# Mutating an antibody Fv against the UPF0122 protein GXX14_00660

The binder covered a largely helical surface of GXX14_00660, a UPF0122 protein from Eubacteriales. This surface mixed hydrophobic and charged side chains, drawn mainly from the target's N-terminal region and its C-terminal end.

Target sequence: MENVLKISLLLDFYSQFMTERQYSILDMHYNNDYSLGEIAEYLNISRQGVYDNIKKGKALLNTLEEKLGLAKKYLEQKQKLENILEILNSLNVEKMDAADREKVKHVENEVKSLIDNL

Starting Fv: VH: EVQLVQSGAEVKKPGSSVKVSCKASGYTFYIGAMHWVRQAPGQGLEWIGEINTYFGVAKYNQKFKDRATLTVDKSTSTAYMELSSLRSEDTAVYYCARKKRRRLKGGFDVWGQGTLVTVSS VL: DIQMTQSPSSVSASVGDRVTITCKASQSIDNFLAWYQQKPGKSPKLLIYKASNLQSGVPSRFSDSGSGTDFTLTISSLQPEDFATYFCQQGLYSPWTFGGGTKVEIK

This is the structural model for those sequences.
């Protein structure tokens, strides 16, 4: 589960650095739940061939992440924004006047927008 | 801007087939599968299937496996959904849709405008 | 297949009301749940993805709670533009299945 989710994230960052074939095989498996056997059957190649393609694609993704760190940066920025959002949600807005409540709401919306646009 | 633009409404007789097109623009077509979802009038949403747009390989909801055919034309960035042996209960709006990227199995964030297919005698 | 059971099927409510819609998965889907809003004649609009993550441009009066099998969409103060049909959808395992929908109507 955790390794499947990691590869899905790396695919979203690094698809442009992969061949169309490498990307598409990993996408079928990690994003669309095709088993290795299903991919082998549909593409009319051996199960070992599918496994070898996945292994090479994962190695490329891991090398790209080691050098570029895009997924790590995304996760770190997301965590910081979520911590800010948690702090915002802990504020006692009931004790604020209407203008200050609107300012807090506006900041909350901007943080949510940043998270969605990472 | 990512867009999915579908072909126009169709009226069909029972037993015939329909082929709906979905032209994609604003993104690299092989990035991510194209999905098809339908909605009968006043009803919920039902996933028909998905197609890998590079290989043209499709995976179907079991309900539609024998009647639905998903294809692509890479040269025009267009996906197609064909449904055969039409019945009155196939009257629905048919959507193409794409999953949200960079969000670990996110929901469908881009939808075509929908194609009404009416099956009547 | 993971079955998504949504309740209620409809809600009559007034502007300003708090509206709660529930969605239950037949097995754990962790947090891989999405919520959609659909107005008549329009395509579905993604509101929330992977539980608790608001799609950009969606008002903060929309919120989600839950994980595993039981999820709740809440509209904290219903607005005129919120009268629509709402769907949940699981995104963990194919086939990607939807709840039956909840129509929110003017009382």
């Amino acid at each position: 589960m955790e390794n499947v989710l990691k590869i899905s994230l790396l695919l979203d960052f690094y698809s442009q650095f992969m061949t169309e074939r490498q990307y598409s095989i990993l996408d079928m498996h990690y994003n669309n739940d095709y088993s290795l056997g299903e991919i082998a059957e549909y593409l009319n190649i051996s199960r070992q061939g599918v496994y070898d393609n996945i292994k090479k694609g994962k190695a490329l993704l891991n090398t790209l992440e080691e050098k570029l760190g895009l997924a790590k940066k995304y996760l770190e920025q997301k965590q910081k924004l979520e911590n800010i959002l948690e702090i915002l949600n802990s504020l006692n807005v009931e004790k604020m006047d209407a203008a200050d409540r609107e300012k807090v709401k506006h900041v909350e919306n901007e943080v949510k927008s940043l998270i969605d646009n990472l | 801007e990512v867009q999915l633009v579908q072909s126009g409404a169709e009226v069909k007789k029972p037993g015939s087939s329909v082929k709906v097109s979905c032209k994609a623009s604003g993104y690299t077509f092989y990035i991510g599968a194209m999905h098809w979802v339908r909605q009968a009038p006043g009803q919920g949403l039902e996933w028909i299937g998905e197609i890998n747009t590079y290989f043209g390989v499709a995976k179907y909801n079991q309900k539609f496996k024998d009647r639905a055919t998903l294809t692509v034309d890479k040269s025009t960035s267009t996906a197609y959904m064909e449904l055969s042996s039409l019945r009155s209960e196939d009257t629905a709006v048919y959507y193409c849709a794409r999953k949200k990227r960079r969000r670990l199995k996110g929901g469908f964030d881009v939808w075509g405008q929908g194609t009404l297919v009416t099956v009547s005698s | 297949d993971i079955q998504m059971t949504q309740s209620p099927s409809s809600v009559s409510a007034s502007v300003g009301d708090r509206v709660t819609i529930t969605c239950k998965a037949s097995q754990s889907i962790d947090n891989f749940l999405a919520w959609y809003q659909q107005k008549p004649g329009k395509s579905p609009k993604l509101l929330i993805y992977k539980a608790s993550n608001l799609q950009s441009g969606v008002p903060s009066r929309f919120s989600d709670s839950g994980s595993g099998t039981d999820f709740t969409l809440t509209i904290s103060s219903l607005q005129p533009e919120d009268f629509a049909t709402y769907f949940c959808q699981q995104g963990l395992y194919s086939p990607w299945t939807f709840g039956g929908g909840t129509k929110v109507e003017i009382k």

All structures and binding outcomes described here were computed rather than measured. HC and LC mark the binder's heavy and light chains, each numbered sequentially rather than by an antibody convention. Every step was compared with the current lead, initially the starting Fv.

## Step 1: HC position 105

For this binder, K to Y at HC position 105 was predicted to be binding-neutral, and the lead stayed unchanged. This CDR-H3 lysine had formed a salt bridge with target D33, whereas tyrosine found no lasting partner. The bridge appeared dispensable.

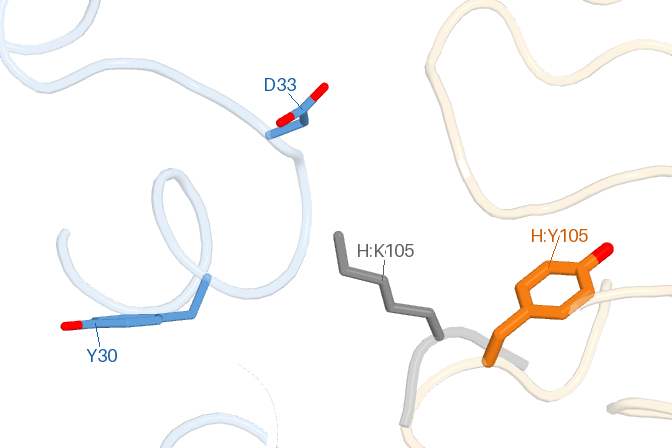
HC K to Y at position 105 near target Y30 and D33, with the old side chain gray, the new one orange and target residues blue. Dashes in these pictures mark polar contacts in a single prediction; the text counts only contacts that most of the models share.

## Step 2: HC position 103

Mutating R to Y at HC position 103 moved predicted binding upward, giving a new lead. Arginine had hydrogen-bonded to the backbone of target I115, D116 and L118. Tyrosine instead lay against target L9 and bonded through its backbone to D12. This nonpolar contact may have outweighed the losses, which included the salt bridge from HC K100 to target D116.

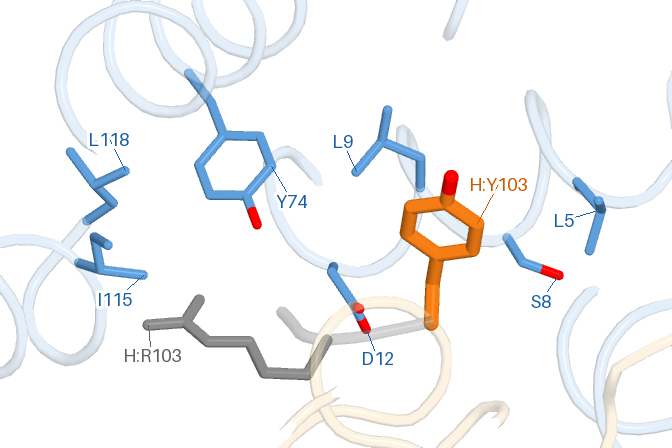
HC R to Y at position 103, with target L9, D12, I115 and L118.

## Step 3: HC position 55

With F to A at HC position 55, the modelled interaction lost strength against the current lead. The CDR-H2 ring had covered target R21, S24, I25, M28 and L43, while alanine only grazed L43. A methyl group was probably too small for this largely hydrophobic patch.

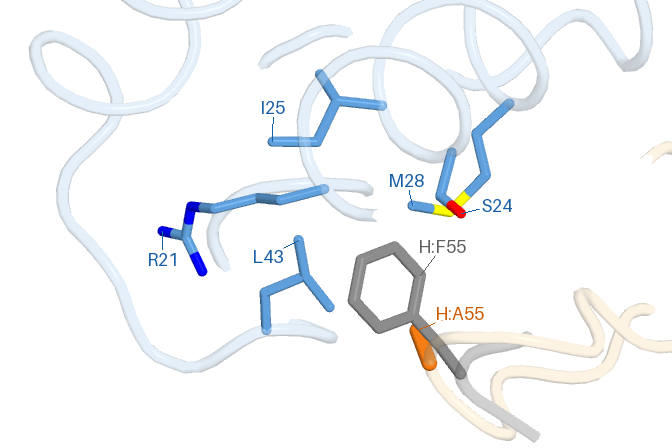
HC F to A at position 55, with target R21, S24, I25, M28 and L43.

## Step 4: HC positions 99 and 100

As for K to I at HC position 99 with K to W at position 100, the binder ended up with better predicted binding and became the lead. Neither position held a steady target contact before or after, so direct contacts did not explain the gain. Elsewhere, HC I31 reached target S15 and HC V57 reached Y34, although salt bridges to target D12 and E38 disappeared. The pair may have reshaped CDR-H3.

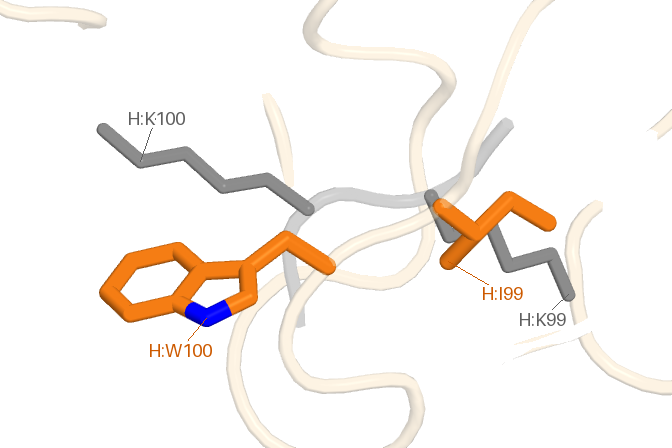
HC K to I at position 99 and K to W at position 100, with no target residue near enough to draw.

## Step 5: HC position 104 and LC position 32

With L to G at HC position 104 and F to H at LC position 32, the binder was expected to bind less tightly. Leucine had nestled against target L9, D12, F13 and Y74, whereas glycine merely brushed the surface. In CDR-L1, histidine lost phenylalanine's contact with target L5. Both mutations removed hydrophobic packing, so either could have been responsible.

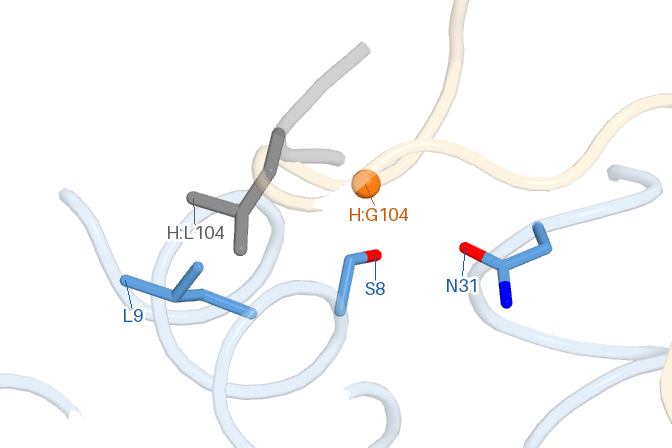
HC L to G at position 104 near target S8, L9 and N31, with the old binder overlaid on the new pose.

## Step 6: HC position 103

For this binder, Y to L at HC position 103 was predicted to hinder binding. In the current lead, tyrosine spanned target L5, S8 and L9, with its backbone bonded to D12. Leucine kept none of these contacts, suggesting that hydrophobicity alone was insufficient.

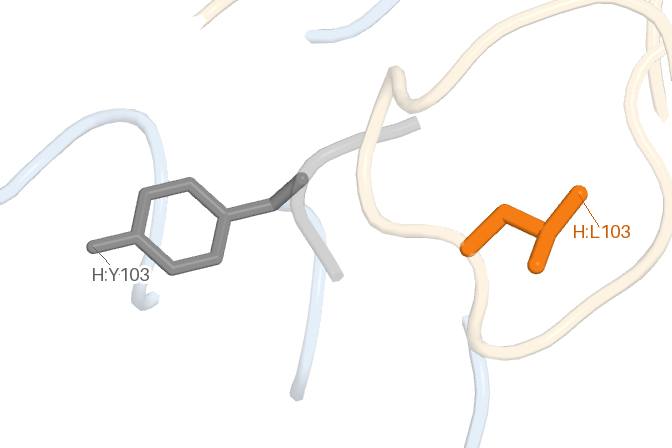
HC Y to L at position 103, with the old binder overlaid on the new pose and no target residue near enough to draw.

## Step 7: HC position 102

Mutating R to Y at HC position 102 left predicted binding about level, and arginine was retained. Tyrosine preserved the backbone hydrogen bond to target D12 and the packing against N31. Its added hydrogen bond to target N32 brought no evident benefit.

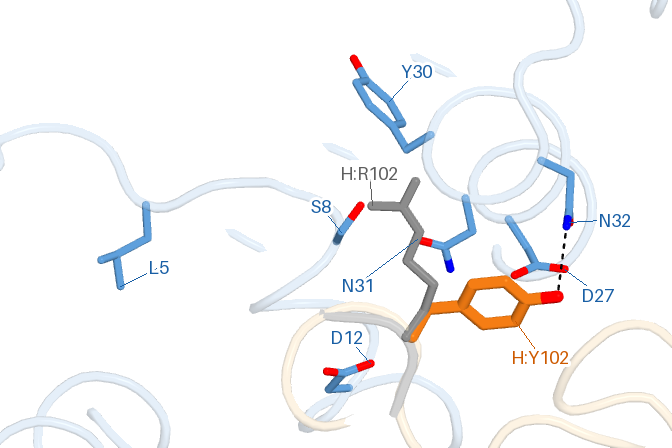
HC R to Y at position 102, with target D12, N31 and N32.

## Step 8: HC position 55 and LC position 49

The variant with F to M at HC position 55 and Y to R at LC position 49 made a weaker computed interaction than the current lead. Methionine kept most of the ring's contacts but missed target M28. In the LC framework, arginine gained a salt bridge with target D116 but lacked tyrosine's packing there. Losing either ring might have explained the decline.

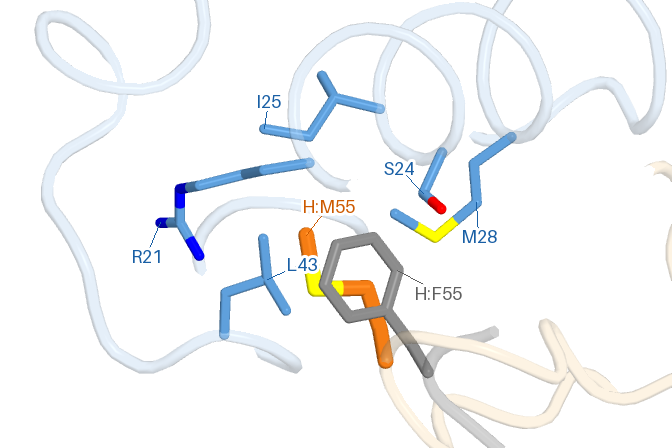
HC F to M at position 55, with target R21, S24, I25, M28 and L43.

## Step 9: HC position 54

As for Y to T at HC position 54, the binder was predicted to bind about as well as before, so the lead stood. Tyrosine had rested on target E20, R21 and S24. Threonine gave up R21 but hydrogen-bonded to E20 and S24, while HC K74 gained a salt bridge with target E20. Polar bonds apparently offset the smaller side chain.

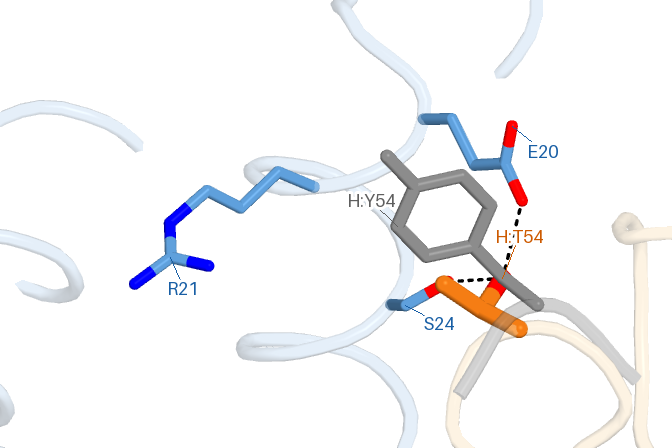
HC Y to T at position 54, with target E20, R21 and S24.

## Step 10: HC position 103

With Y to H at HC position 103, the binder was expected to bind less tightly. Histidine maintained neither the packing against target L5, S8 and L9 nor the backbone bond to D12. Its smaller, more polar ring probably suited those leucines poorly.

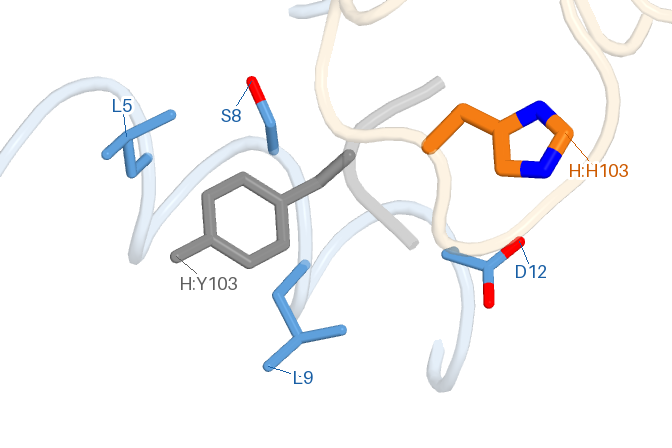
HC Y to H at position 103, with target L5, S8, L9 and D12.

## Step 11: HC position 103

For this binder, Y to R at HC position 103 was predicted to hinder binding severely. The restored arginine only skimmed target D12, losing tyrosine's contacts with L5, S8 and L9 without recovering its original C-terminal bonds. A flexible, charged chain seemed a poor substitute for the ring.

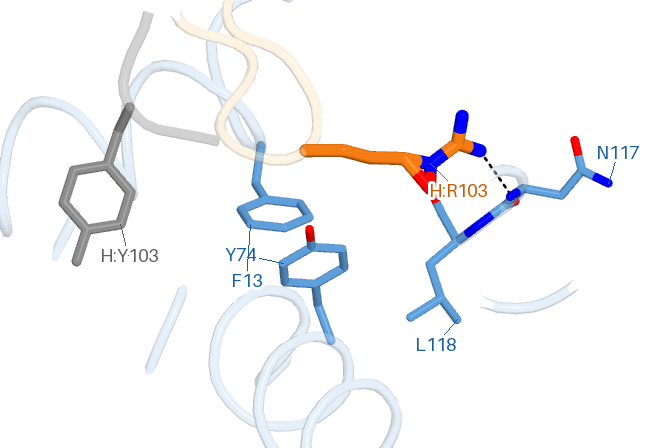
HC Y to R at position 103 near target F13, Y74, N117 and L118, with the old binder overlaid on the new pose.

## Step 12: HC position 54 and LC position 49

Combining Y to Q at HC position 54 with Y to K at LC position 49 sent predicted binding sharply downward. Glutamine let go of target E20, R21 and S24, and lysine failed to hold target D116 despite its complementary charge. Both sites lost their contacts, so the separate costs remained unknown.

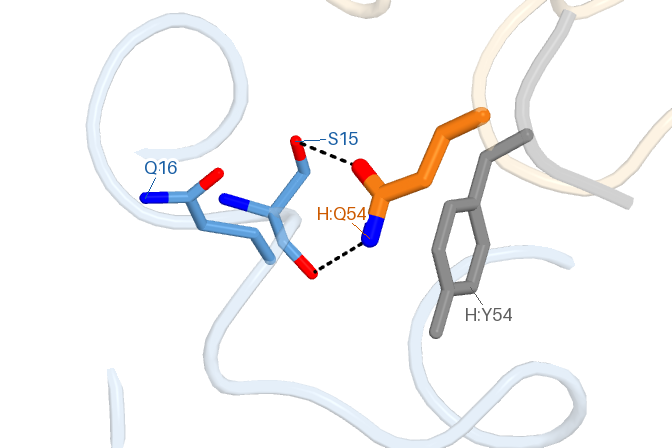
HC Y to Q at position 54 near target S15 and Q16, with the old binder overlaid on the new pose.

## Step 13: LC position 94

The variant with S to R at LC position 94 roughly kept the predicted strength of the current lead and was not adopted. The CDR-L3 serine had bonded through its backbone to target D33. Arginine formed a salt bridge with D33, touched target N32 and bonded to the N31 backbone. The cost of stripping water from charged groups may have cancelled these gains.

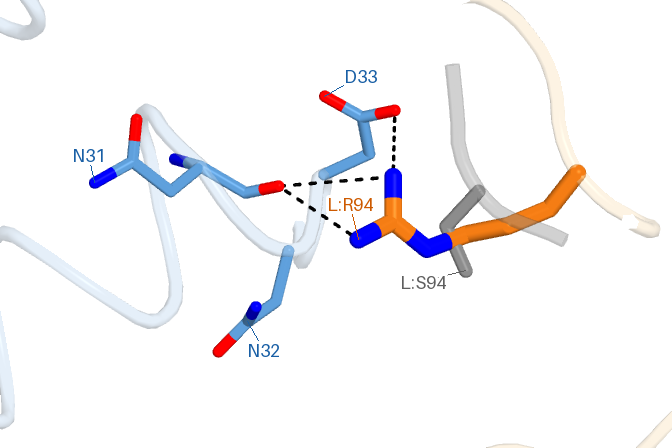
LC S to R at position 94, with target N31, N32 and D33.

## Step 14: HC position 104

As for L to I at HC position 104, the binder ended up with better predicted binding and became the lead. Isoleucine retained the packing against target L9, D12, F13 and Y74 and the backbone bond to D12, so its own contacts did not explain the gain. Its branching near the backbone may have adjusted the loop, where HC R102 gained a hydrogen bond to target S8.

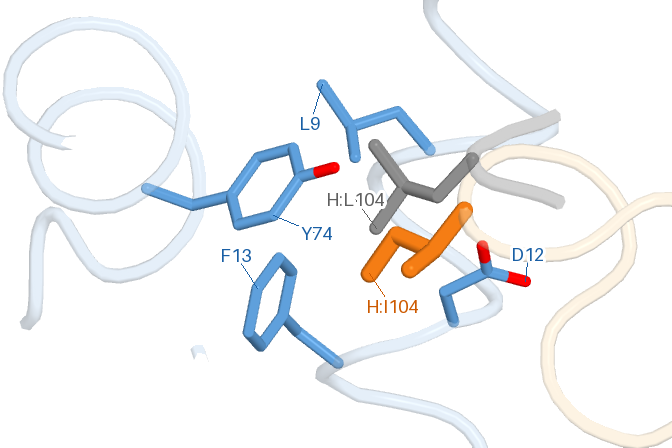
HC L to I at position 104, with target L9, D12, F13 and Y74.

## Step 15: HC positions 103 and 104

With Y to R at HC position 103 and I to F at position 104, the binder was expected to bind far less tightly. The residues roughly traded places: arginine met target Y74, while phenylalanine lay on target L5 and S8, away from isoleucine's site beside F13. Arginine alone had been very costly in step 11, leaving phenylalanine's share uncertain.

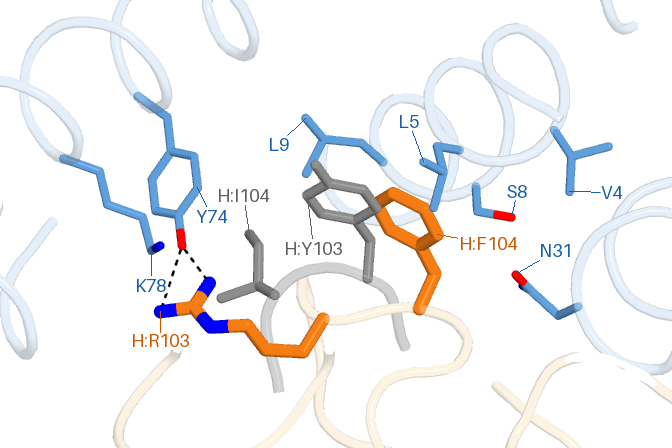
HC Y to R at position 103 and I to F at position 104, with target L5, S8, L9 and Y74.

## Step 16: HC position 101

For this binder, R to N at HC position 101 was predicted to hinder binding. Asparagine still touched target D12 but lost the hydrogen bond to the L118 backbone, probably for lack of reach. HC R102 also lost its bond to target S8.

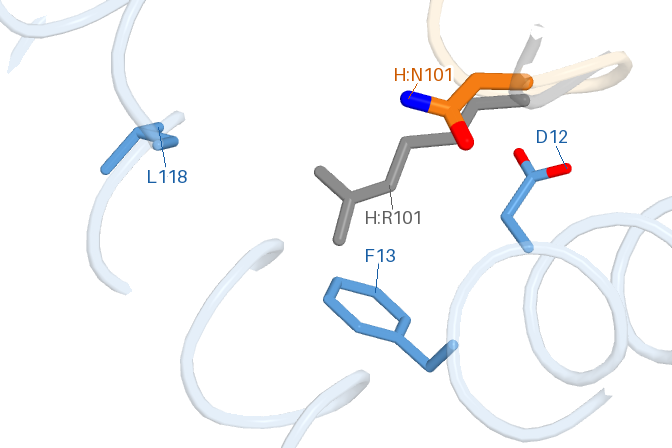
HC R to N at position 101, with target D12, F13 and L118.

## The final design

The best design was the lead from step 14, with a confidently modelled interface and far better predicted binding than the start. Its mutations all lay in CDR-H3: K to I at position 99, K to W at 100, R to Y at 103 and L to I at 104.

Final Fv: VH: EVQLVQSGAEVKKPGSSVKVSCKASGYTFYIGAMHWVRQAPGQGLEWIGEINTYFGVAKYNQKFKDRATLTVDKSTSTAYMELSSLRSEDTAVYYCARIWRRYIKGGFDVWGQGTLVTVSS VL: DIQMTQSPSSVSASVGDRVTITCKASQSIDNFLAWYQQKPGKSPKLLIYKASNLQSGVPSRFSDSGSGTDFTLTISSLQPEDFATYFCQQGLYSPWTFGGGTKVEIK

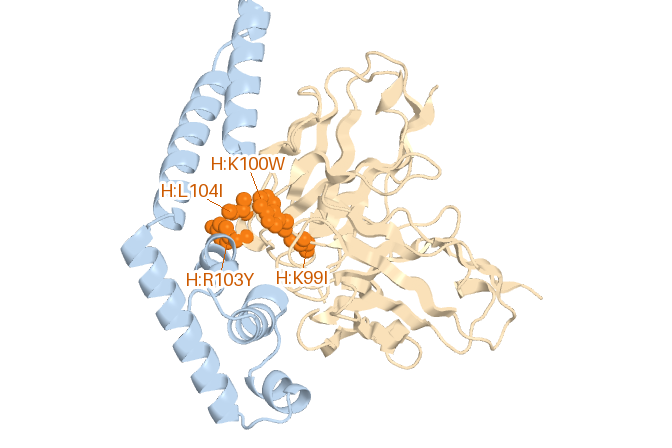
The final complex, with the target pale blue, the binder pale orange and side chains that differ from the start as orange spheres.

## What this target wants from a binder

The predictions favored well-fitted packing on two hydrophobic patches. Around target L5, L9, F13 and Y74, they preferred tyrosine at HC 103 and isoleucine at HC 104, with both backbones bonded to target D12. Around target I25, M28 and L43, they preferred the large ring of HC F55. They also favored the long reach of HC R101 toward the target's C terminus, and the nonpolar pair HC I99 and W100. LC Y49 against target D116 seemed worth keeping, although it was never mutated alone.

The changes to avoid, by these predictions, were leucine, histidine or arginine at HC 103, alanine at HC 55 and asparagine at HC 101. Glycine at HC 104 and basic residues at LC 49 were suspect, but appeared only in paired mutations. New polar contacts from substitutions at HC 54, HC 102 or LC 94 brought no predicted advantage.